# Recognition of shikimate kinase by a nanobody

The surface that this nanobody covered on an actinomycete shikimate kinase combined a helix rich in aromatic and acidic residues, several loops, and helices bearing hydrophobic and charged side chains. All structures and binding outcomes described here were computed, and none was measured.

Target: MSESTAVLLIGITGSGKTHLAQALSARGVVRLSVDEEVHRLHGRYGVDYPEHEYFEREAPAVETVRAQLTELLRAGRSIVLDHGLWRRSDRDEWKKTVRAVGGRPLLVYLPASKESLLRRLAARNQRRDANALTVTPEALDDFFARFEPPTADEDAVSYNGDVEVIRSMVR

Starting nanobody: EVQLVESGGGLVQPGGSLTLSCAASGFTISYFDNAWYRQAPGKKRELVAYIDNEGSTNYMKSVKGRFTISRDNAKNSVYLQMNSLRAEDTAVYYCAAFIPKPLLYYWGQGTLVTVSS

Modelled complex:
């Protein structure tokens, strides 16, 4: 019996998660994408439904992808989950899912790009709403600091841009 | 329409208490991380209290033990209970909601709290 690997990604939008996941997919790892499942179920983000409903629509897509992940791991396939795991609790829940079906979780950390977040939020501020959409740089710094990087006890591997290092850890 | 509306501010004596309320409309507040910020005249806006979408809380050092953040999902509202108020707590208090994916950030208009004799 081979022990299948589930590559779990810790990173924000713009950190390179999808690029890494696609590169692993080109090397025989099955890529599962929550965003693609949301698109399949609900259509285009911000066009076919309001932006603020994304999280609600994401929840059933996450459960569909969870079922696919468990089936692939039981079948002996290694996977990469293209879904950002910002919170320690999310990482712990997914590790539990992987272990429950006999798989090995591999956490890979892609450090947050504060500049990318600031650029994206600055673009949003140009679509002003006096109550809802104004963001100050100080508030962003505080929210960015609450992004939960992995701690030493999580045994996460920091991604340095070399996909072959990550691939060598996947069976 | 997406809105956060703060209320409950006012004039209070040192040692007094106030409860601030933040009502969300047009979205489900419990999916977001929620926070209270404050800004005193001539100072930068600072984080006061934070509650994540799973209910875990954190506080700035100067308010810990005096302030309590909470969320009522049925009322789609976030609260800040402020006890043992001091003059240095005088500020405009802002409610915020943030979710990192999709990257969304909402503010309220602010409510003034004045602590003076």
């Amino acid at each position: 019996m081979s022990e299948s690997t589930a590559v779990l990604l810790i990173g924000i939008t713009g950190s390179g998660k999808t690029h890494l996941a696609q590169a692993l997919s080109a090397r025989g790892v099955v890529r599962l994408s929550v965003d693609e499942e949301v698109h399949r179920l609900h259509g285009r983000y911000g066009v076919d439904y309001p932006e603020h409903e994304y999280f609600e629509r994401e929840a059933p897509a996450v459960e569909t992808v969870r079922a696919q992940l468990t089936e692939l791991l039981r079948a002996g396939r290694s996977i990469v989950l293209d879904h950002g795991l910002w919170r320690r609790s999310d990482r712990d829940e997914w590790k539990k899912t992987v272990r429950a079906v006999g798989g090995r979780p591999l956490l890979v950390y892609l450090p947050a790009s504060k500049e990318s977040l600031l650029r994206r939020l600055a673009a949003r501020n140009q679509r002003r709403d006096a109550n809802a959409l104004t963001v100050t740089p100080e508030a962003l710094d505080d929210f960015f600091a609450r992004f939960e990087p992995p701690t030493a006890d999580e045994d996460a591997v920091s991604y340095n841009g070399d996909v072959e290092v990550i691939r060598s850890m996947v069976r | 329409e997406v809105q956060l509306v703060e209320s409950g501010g006012g004039l209070v004596q040192p040692g007094g208490s106030l409860t601030l309320s933040c009502a969300a409309s047009g979205f489900t507040i419990s999916y977001f991380d929620n926070a209270w910020y404050r800004q005193a005249p001539g100072k930068k806006r600072e984080l006061v209290a934070y509650i994540d979408n799973e209910g875990s809380t954190n506080y700035m050092k100067s308010v810990k033990g005096r302030f309590t953040i909470s969320r009522d999902n049925a009322k789609n509202s976030v609260y800040l209970q402020m006890n043992s108020l001091r003059a240095e707590d005088t500020a405009v208090y802002y409610c915020a909601a943030f979710i990192p994916k999709p990257l969304l950030y909402y503010w309220g208009q602010g409510t003034l709290v004045t602590v003076s004799s």

Residues are numbered sequentially along each chain, not by an antibody scheme. Initially, the binder's CDR1 loop lay against target H52, F55 and E56, CDR2 lay near R87 and R146, and CDR3 reached D35, W86 and F143. Each candidate was made from, and compared with, the best design so far, called the incumbent.

## The aromatic helix and the CDR2 edge

The predicted effect of Y31W/P102K on binding, judged against the starting design, was an improvement. Binder W31 kept the tyrosine's packing against target F55 and E56 and extended it to A59, while K102 lay against target Y45 and Y54 as proline had. Binder K101 also gained a backbone hydrogen bond to target T13. A broader ring or a more flexible CDR3 backbone may have helped, and both mutations were carried forward.

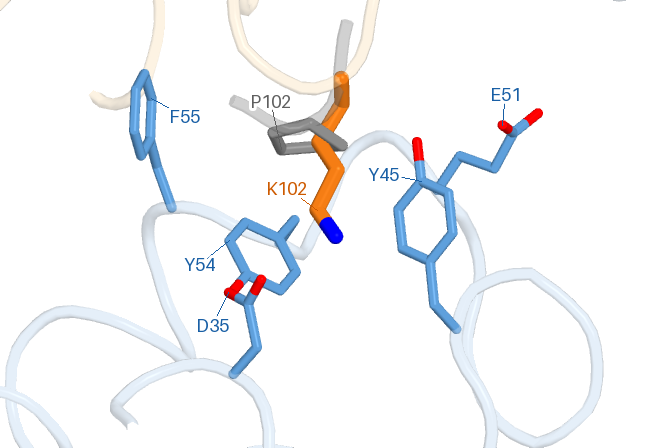
P102K is shown near target Y45 and Y54, with the old side chain gray, the new one orange and target residues blue. In every panel, a dashed line is a polar contact in that particular model; the text counts only contacts that most of the models share.

For Y50W/Y106A, predicted affinity fell far below the incumbent's. Binder Y50 had rested against target R146, and Y106 against target H52 and L133. The candidate could not be placed reliably, so the costs of enlarging one ring and removing the other remained unresolved.

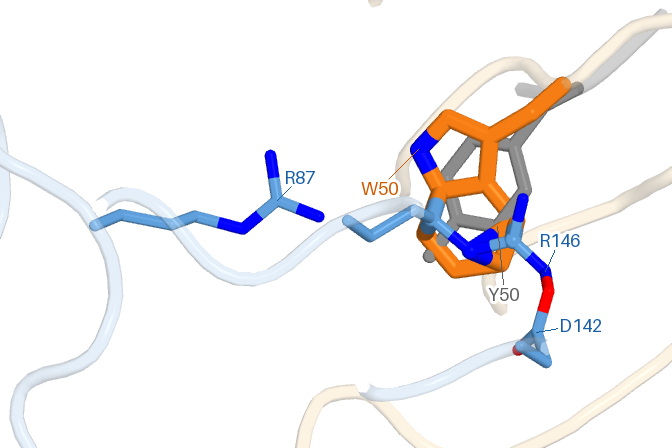
Y50W is shown with target R87, D142 and R146.

The comparison of N53Y/E54G with the incumbent returned a better prediction, and both mutations were kept. Each new residue only grazed target R87. Binder E54, however, had sat near target D90, so glycine may have relieved repulsion between carboxylates, although its share could not be separated from the tyrosine's.

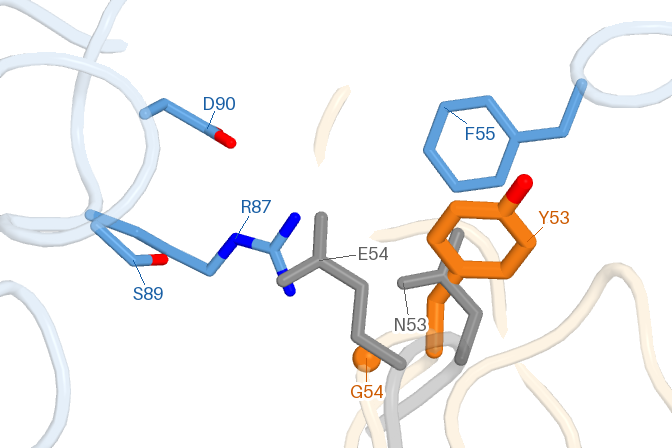
N53Y and E54G are shown with target F55, R87, S89 and D90.

## CDR3 and the charged contacts

Owing to G26S/L104A, the modelled complex weakened greatly. Binder S26 preserved the backbone hydrogen bond to target H52, but A104 gave up leucine's packing against target E51 and H52 and merely brushed L133. The binder shifted, losing hydrogen bonds to target R124 and T134, which suggested that the leucine had helped to seat CDR3.

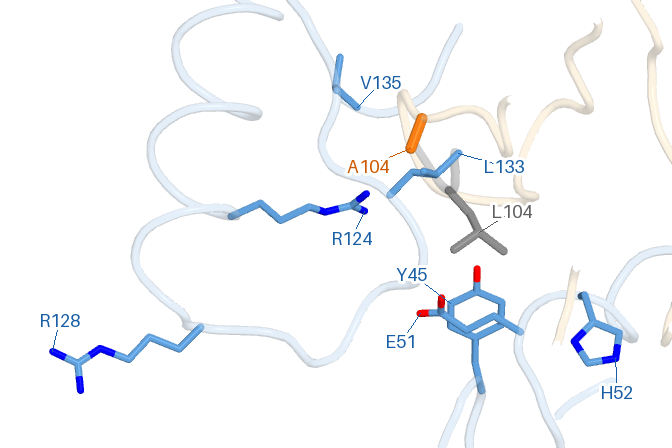
L104A is shown with target E51, H52 and L133.

With K101A/Y106W, the binder was predicted to grip the target far less well. Binder K101 had formed salt bridges with target D35 and E58, while Y106 had touched target H52. No dependable pose emerged. Removing a cation from between two acids was a plausible cause, though the larger ring at 106 could have contributed.

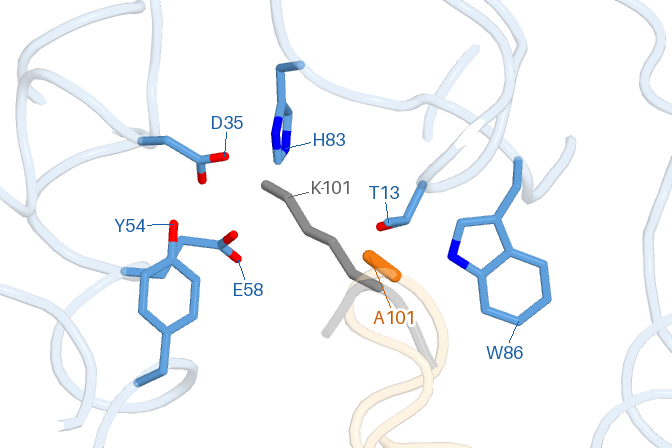
K101A is shown with target T13, D35 and E58.

When K101V/L104I was set against the incumbent, its computed binding was far inferior, again without a trustworthy pose. Valine could not replace the lysine's salt bridges to target D35 and E58, and isoleucine altered the shape that had fitted target E51 and H52. Both candidates lacking binder K101 thus fared badly, though neither isolated its loss.

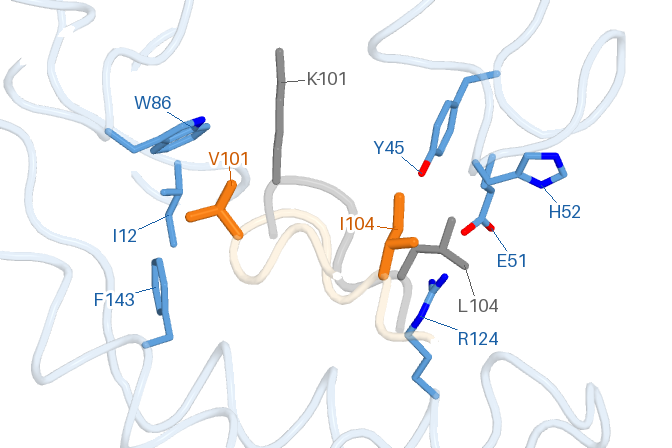
K101V and L104I are shown with target E51, H52 and W86.

The effect of D33P/Y53L on predicted binding was a large reduction, and the binder's placement became uncertain. The old contacts did not explain this: binder D33 had no consistent partner in the incumbent, and Y53 scarcely reached target R87. Proline, which restricts the backbone and lacks an amide hydrogen, may have distorted CDR1.

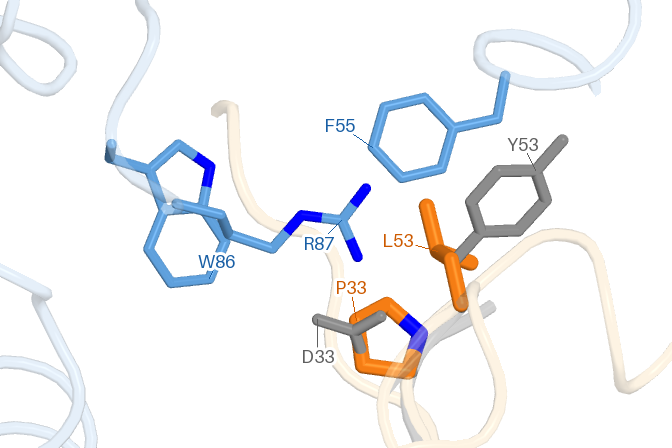
D33P and Y53L, laid onto the incumbent's pose, are shown with target F55, W86 and R87.

## Packing along the helix and beside the arginines

For W31K/I99F, predicted affinity decreased. Binder K31 still touched target F55 and E56 but lost A59, whereas F99 added target Y54 to the existing contact with F55. The added aromatic packing may not have made up for the missing indole.

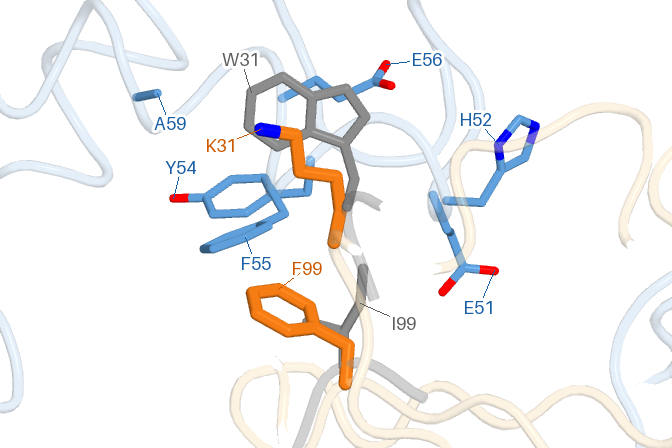
W31K and I99F are shown with target Y54, F55, E56 and A59.

Compared with the incumbent, Y50W/L104N gave a worse prediction. Binder W50 lay against target R146 as tyrosine had, while N104 traded packing against target E51 and H52 for a hydrogen bond to E51. The pose moved, and contacts with target T134 and V135 were lost. A polar bond was perhaps a poor exchange for leucine's fit.

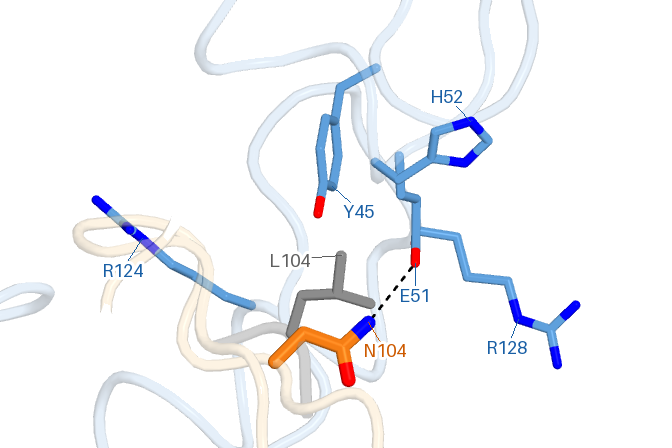
L104N is shown with target Y45, E51 and H52.

Owing to D52L/L104I, the complex was expected to weaken. Binder L52 still touched target R87 but could not form the aspartate's salt bridge, and I104 retained target E51 while losing H52. Either loss could have accounted for the decline.

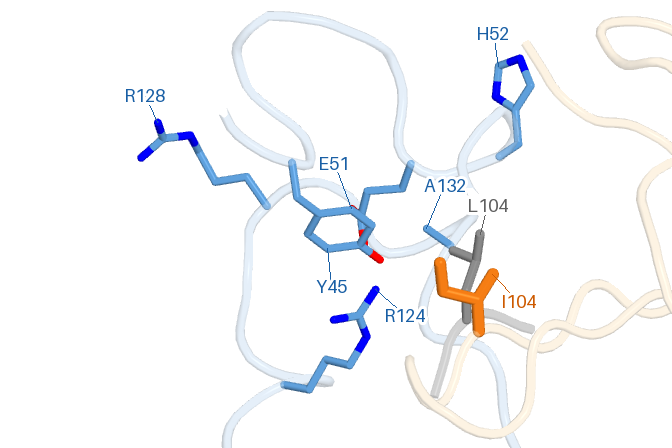
L104I is shown with target Y45, E51 and H52.

With W31Y/G54D, the binder's modelled grip loosened. Restoring tyrosine at binder position 31 forfeited target A59. Binder D54 made only glancing contact with target R87 and S89, but returned an acid to the vicinity of D90. These changes may have outweighed a new hydrogen bond between binder Y53 and target D90.

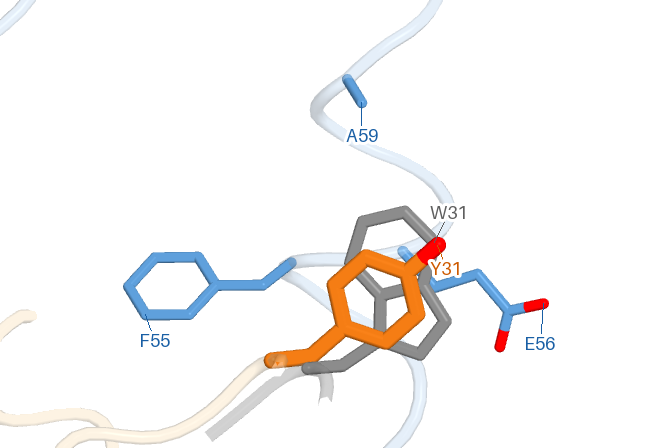
W31Y is shown with target F55, E56 and A59.

## The hydrophobic surface around target F143

The P100F candidate was set against the incumbent, and its predicted binding was about the same. Binder F100 kept proline's contacts with target W86 and F143 and added I12, while binder W107 lost its hydrogen bond to target T134. The site apparently had room for a ring without rewarding it, and proline stayed.

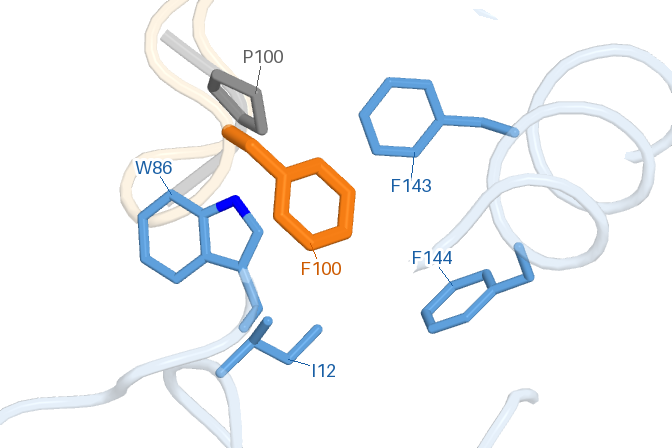
P100F is shown with target I12, W86 and F143.

The computed effect of D52E/L103W on binding was an improvement. Binder L103 had touched target R120 and made a backbone hydrogen bond to R124. In a shifted pose, W103 nestled among target I12, L121, V135, A139, L140 and F143 and hydrogen-bonded to the T13 backbone. An indole suits such a pocket because it combines a broad nonpolar face with a hydrogen-bond donor. Binder E52 kept the salt bridge to target R87 and added packing there, though it approached the like-charged E148. Tryptophan seemed the likelier contributor, but the mutations were tested and carried forward together.

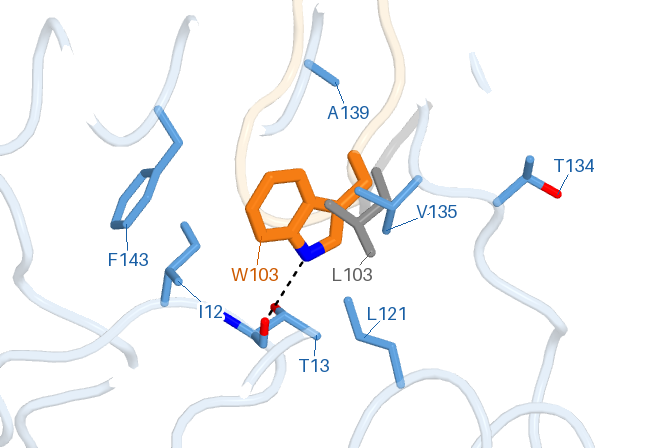
L103W is shown with target I12, T13, L121, V135, A139 and F143.

## Between target R87 and the aromatic helix

For D33W/L104R, predicted affinity dropped sharply, and no reliable pose was found. In the new incumbent, binder D33 had formed salt bridges with target R87 and R146, and L104 had rested against target E51. Tryptophan removed the charge and added bulk, and any attraction between the new arginine and E51 was evidently insufficient.

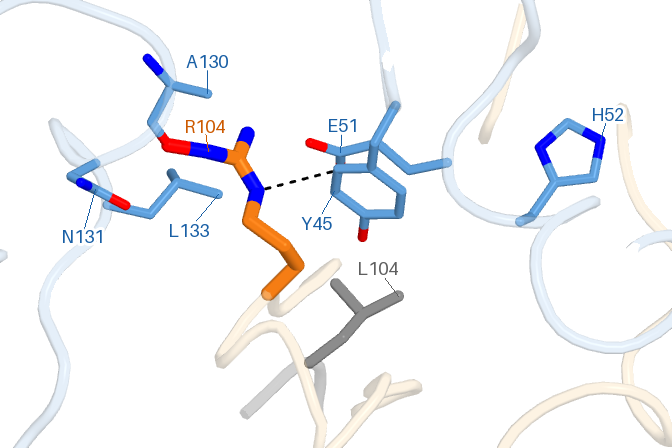
L104R is shown with target Y45, E51 and H52.

The comparison of D33N/L104M with the incumbent returned a far worse prediction, also with uncertain placement. Asparagine matched aspartate in size but lacked its charge for target R87 and R146, while methionine offered target E51 an unbranched chain. Charge at binder position 33, shape at 104, or both appeared to matter.

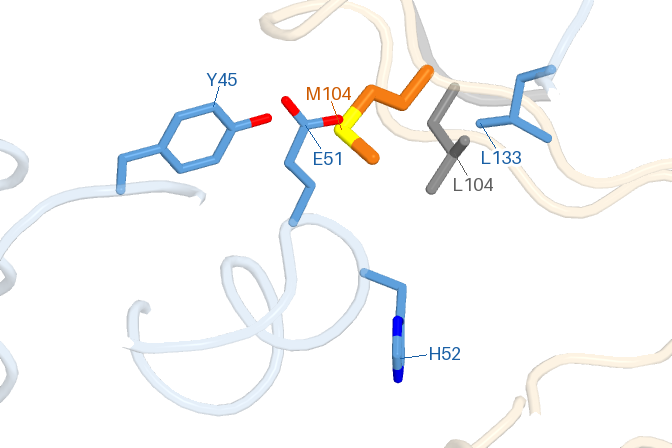
L104M is shown with target E51, H52 and L133.

Owing to I99R, the modelled complex strengthened, and this single mutation was kept. Binder R99 lay against target F55 as isoleucine had, despite nearing the like-charged R87. Binder K101 and K102 also gained contact with F55, and G26 regained its backbone hydrogen bond to target H52. Arginine can pair favorably with aromatic rings, so the benefit may have come from that interaction or from closer seating of the loops.

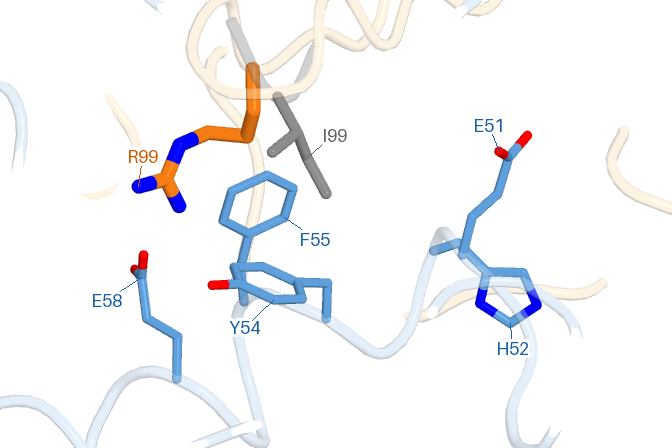
I99R is shown with target H52, Y54, F55 and E58.

## The interface as a whole

The best design carried Y31W/D52E/N53Y/E54G/I99R/P102K/L103W. It was predicted to bind far better than the starting nanobody, with moderate confidence in its interface.

Final nanobody: EVQLVESGGGLVQPGGSLTLSCAASGFTISWFDNAWYRQAPGKKRELVAYIEYGGSTNYMKSVKGRFTISRDNAKNSVYLQMNSLRAEDTAVYYCAAFRPKKWLYYWGQGTLVTVSS

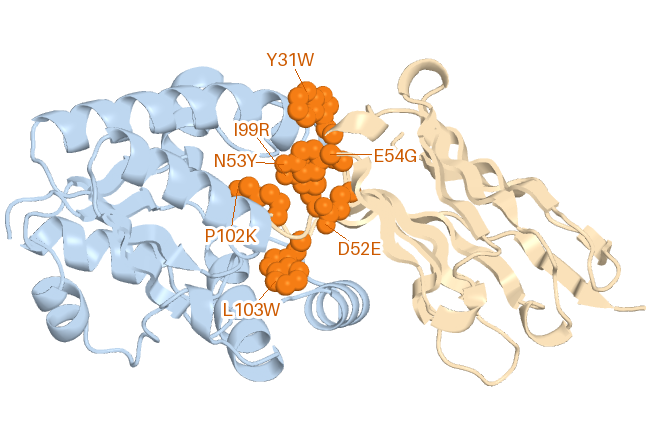
The final complex is shown with the target pale blue, the binder pale orange and the mutated side chains as orange spheres.

The predictions favored an interface centered on CDR3, with binder K101 between target D35 and E58, W103 in the hydrophobic pocket, L104 against target E51, and R99 against target F55. Binder position 100 accepted either proline or phenylalanine. Around this core, they favored a broad aromatic at binder position 31 reaching target A59, acids at 33 and 52 facing target R87, and glycine at 54.

They disfavored designs that removed the charge at binder position 33, 52 or 101, placed an acid at 54, or replaced W31, Y50 or Y106. Every candidate that altered binder L104 also fared worse, even with a similar side chain. Apart from those at 99 and 100, these preferences were inferred from paired mutations, and were firmest where different pairs agreed.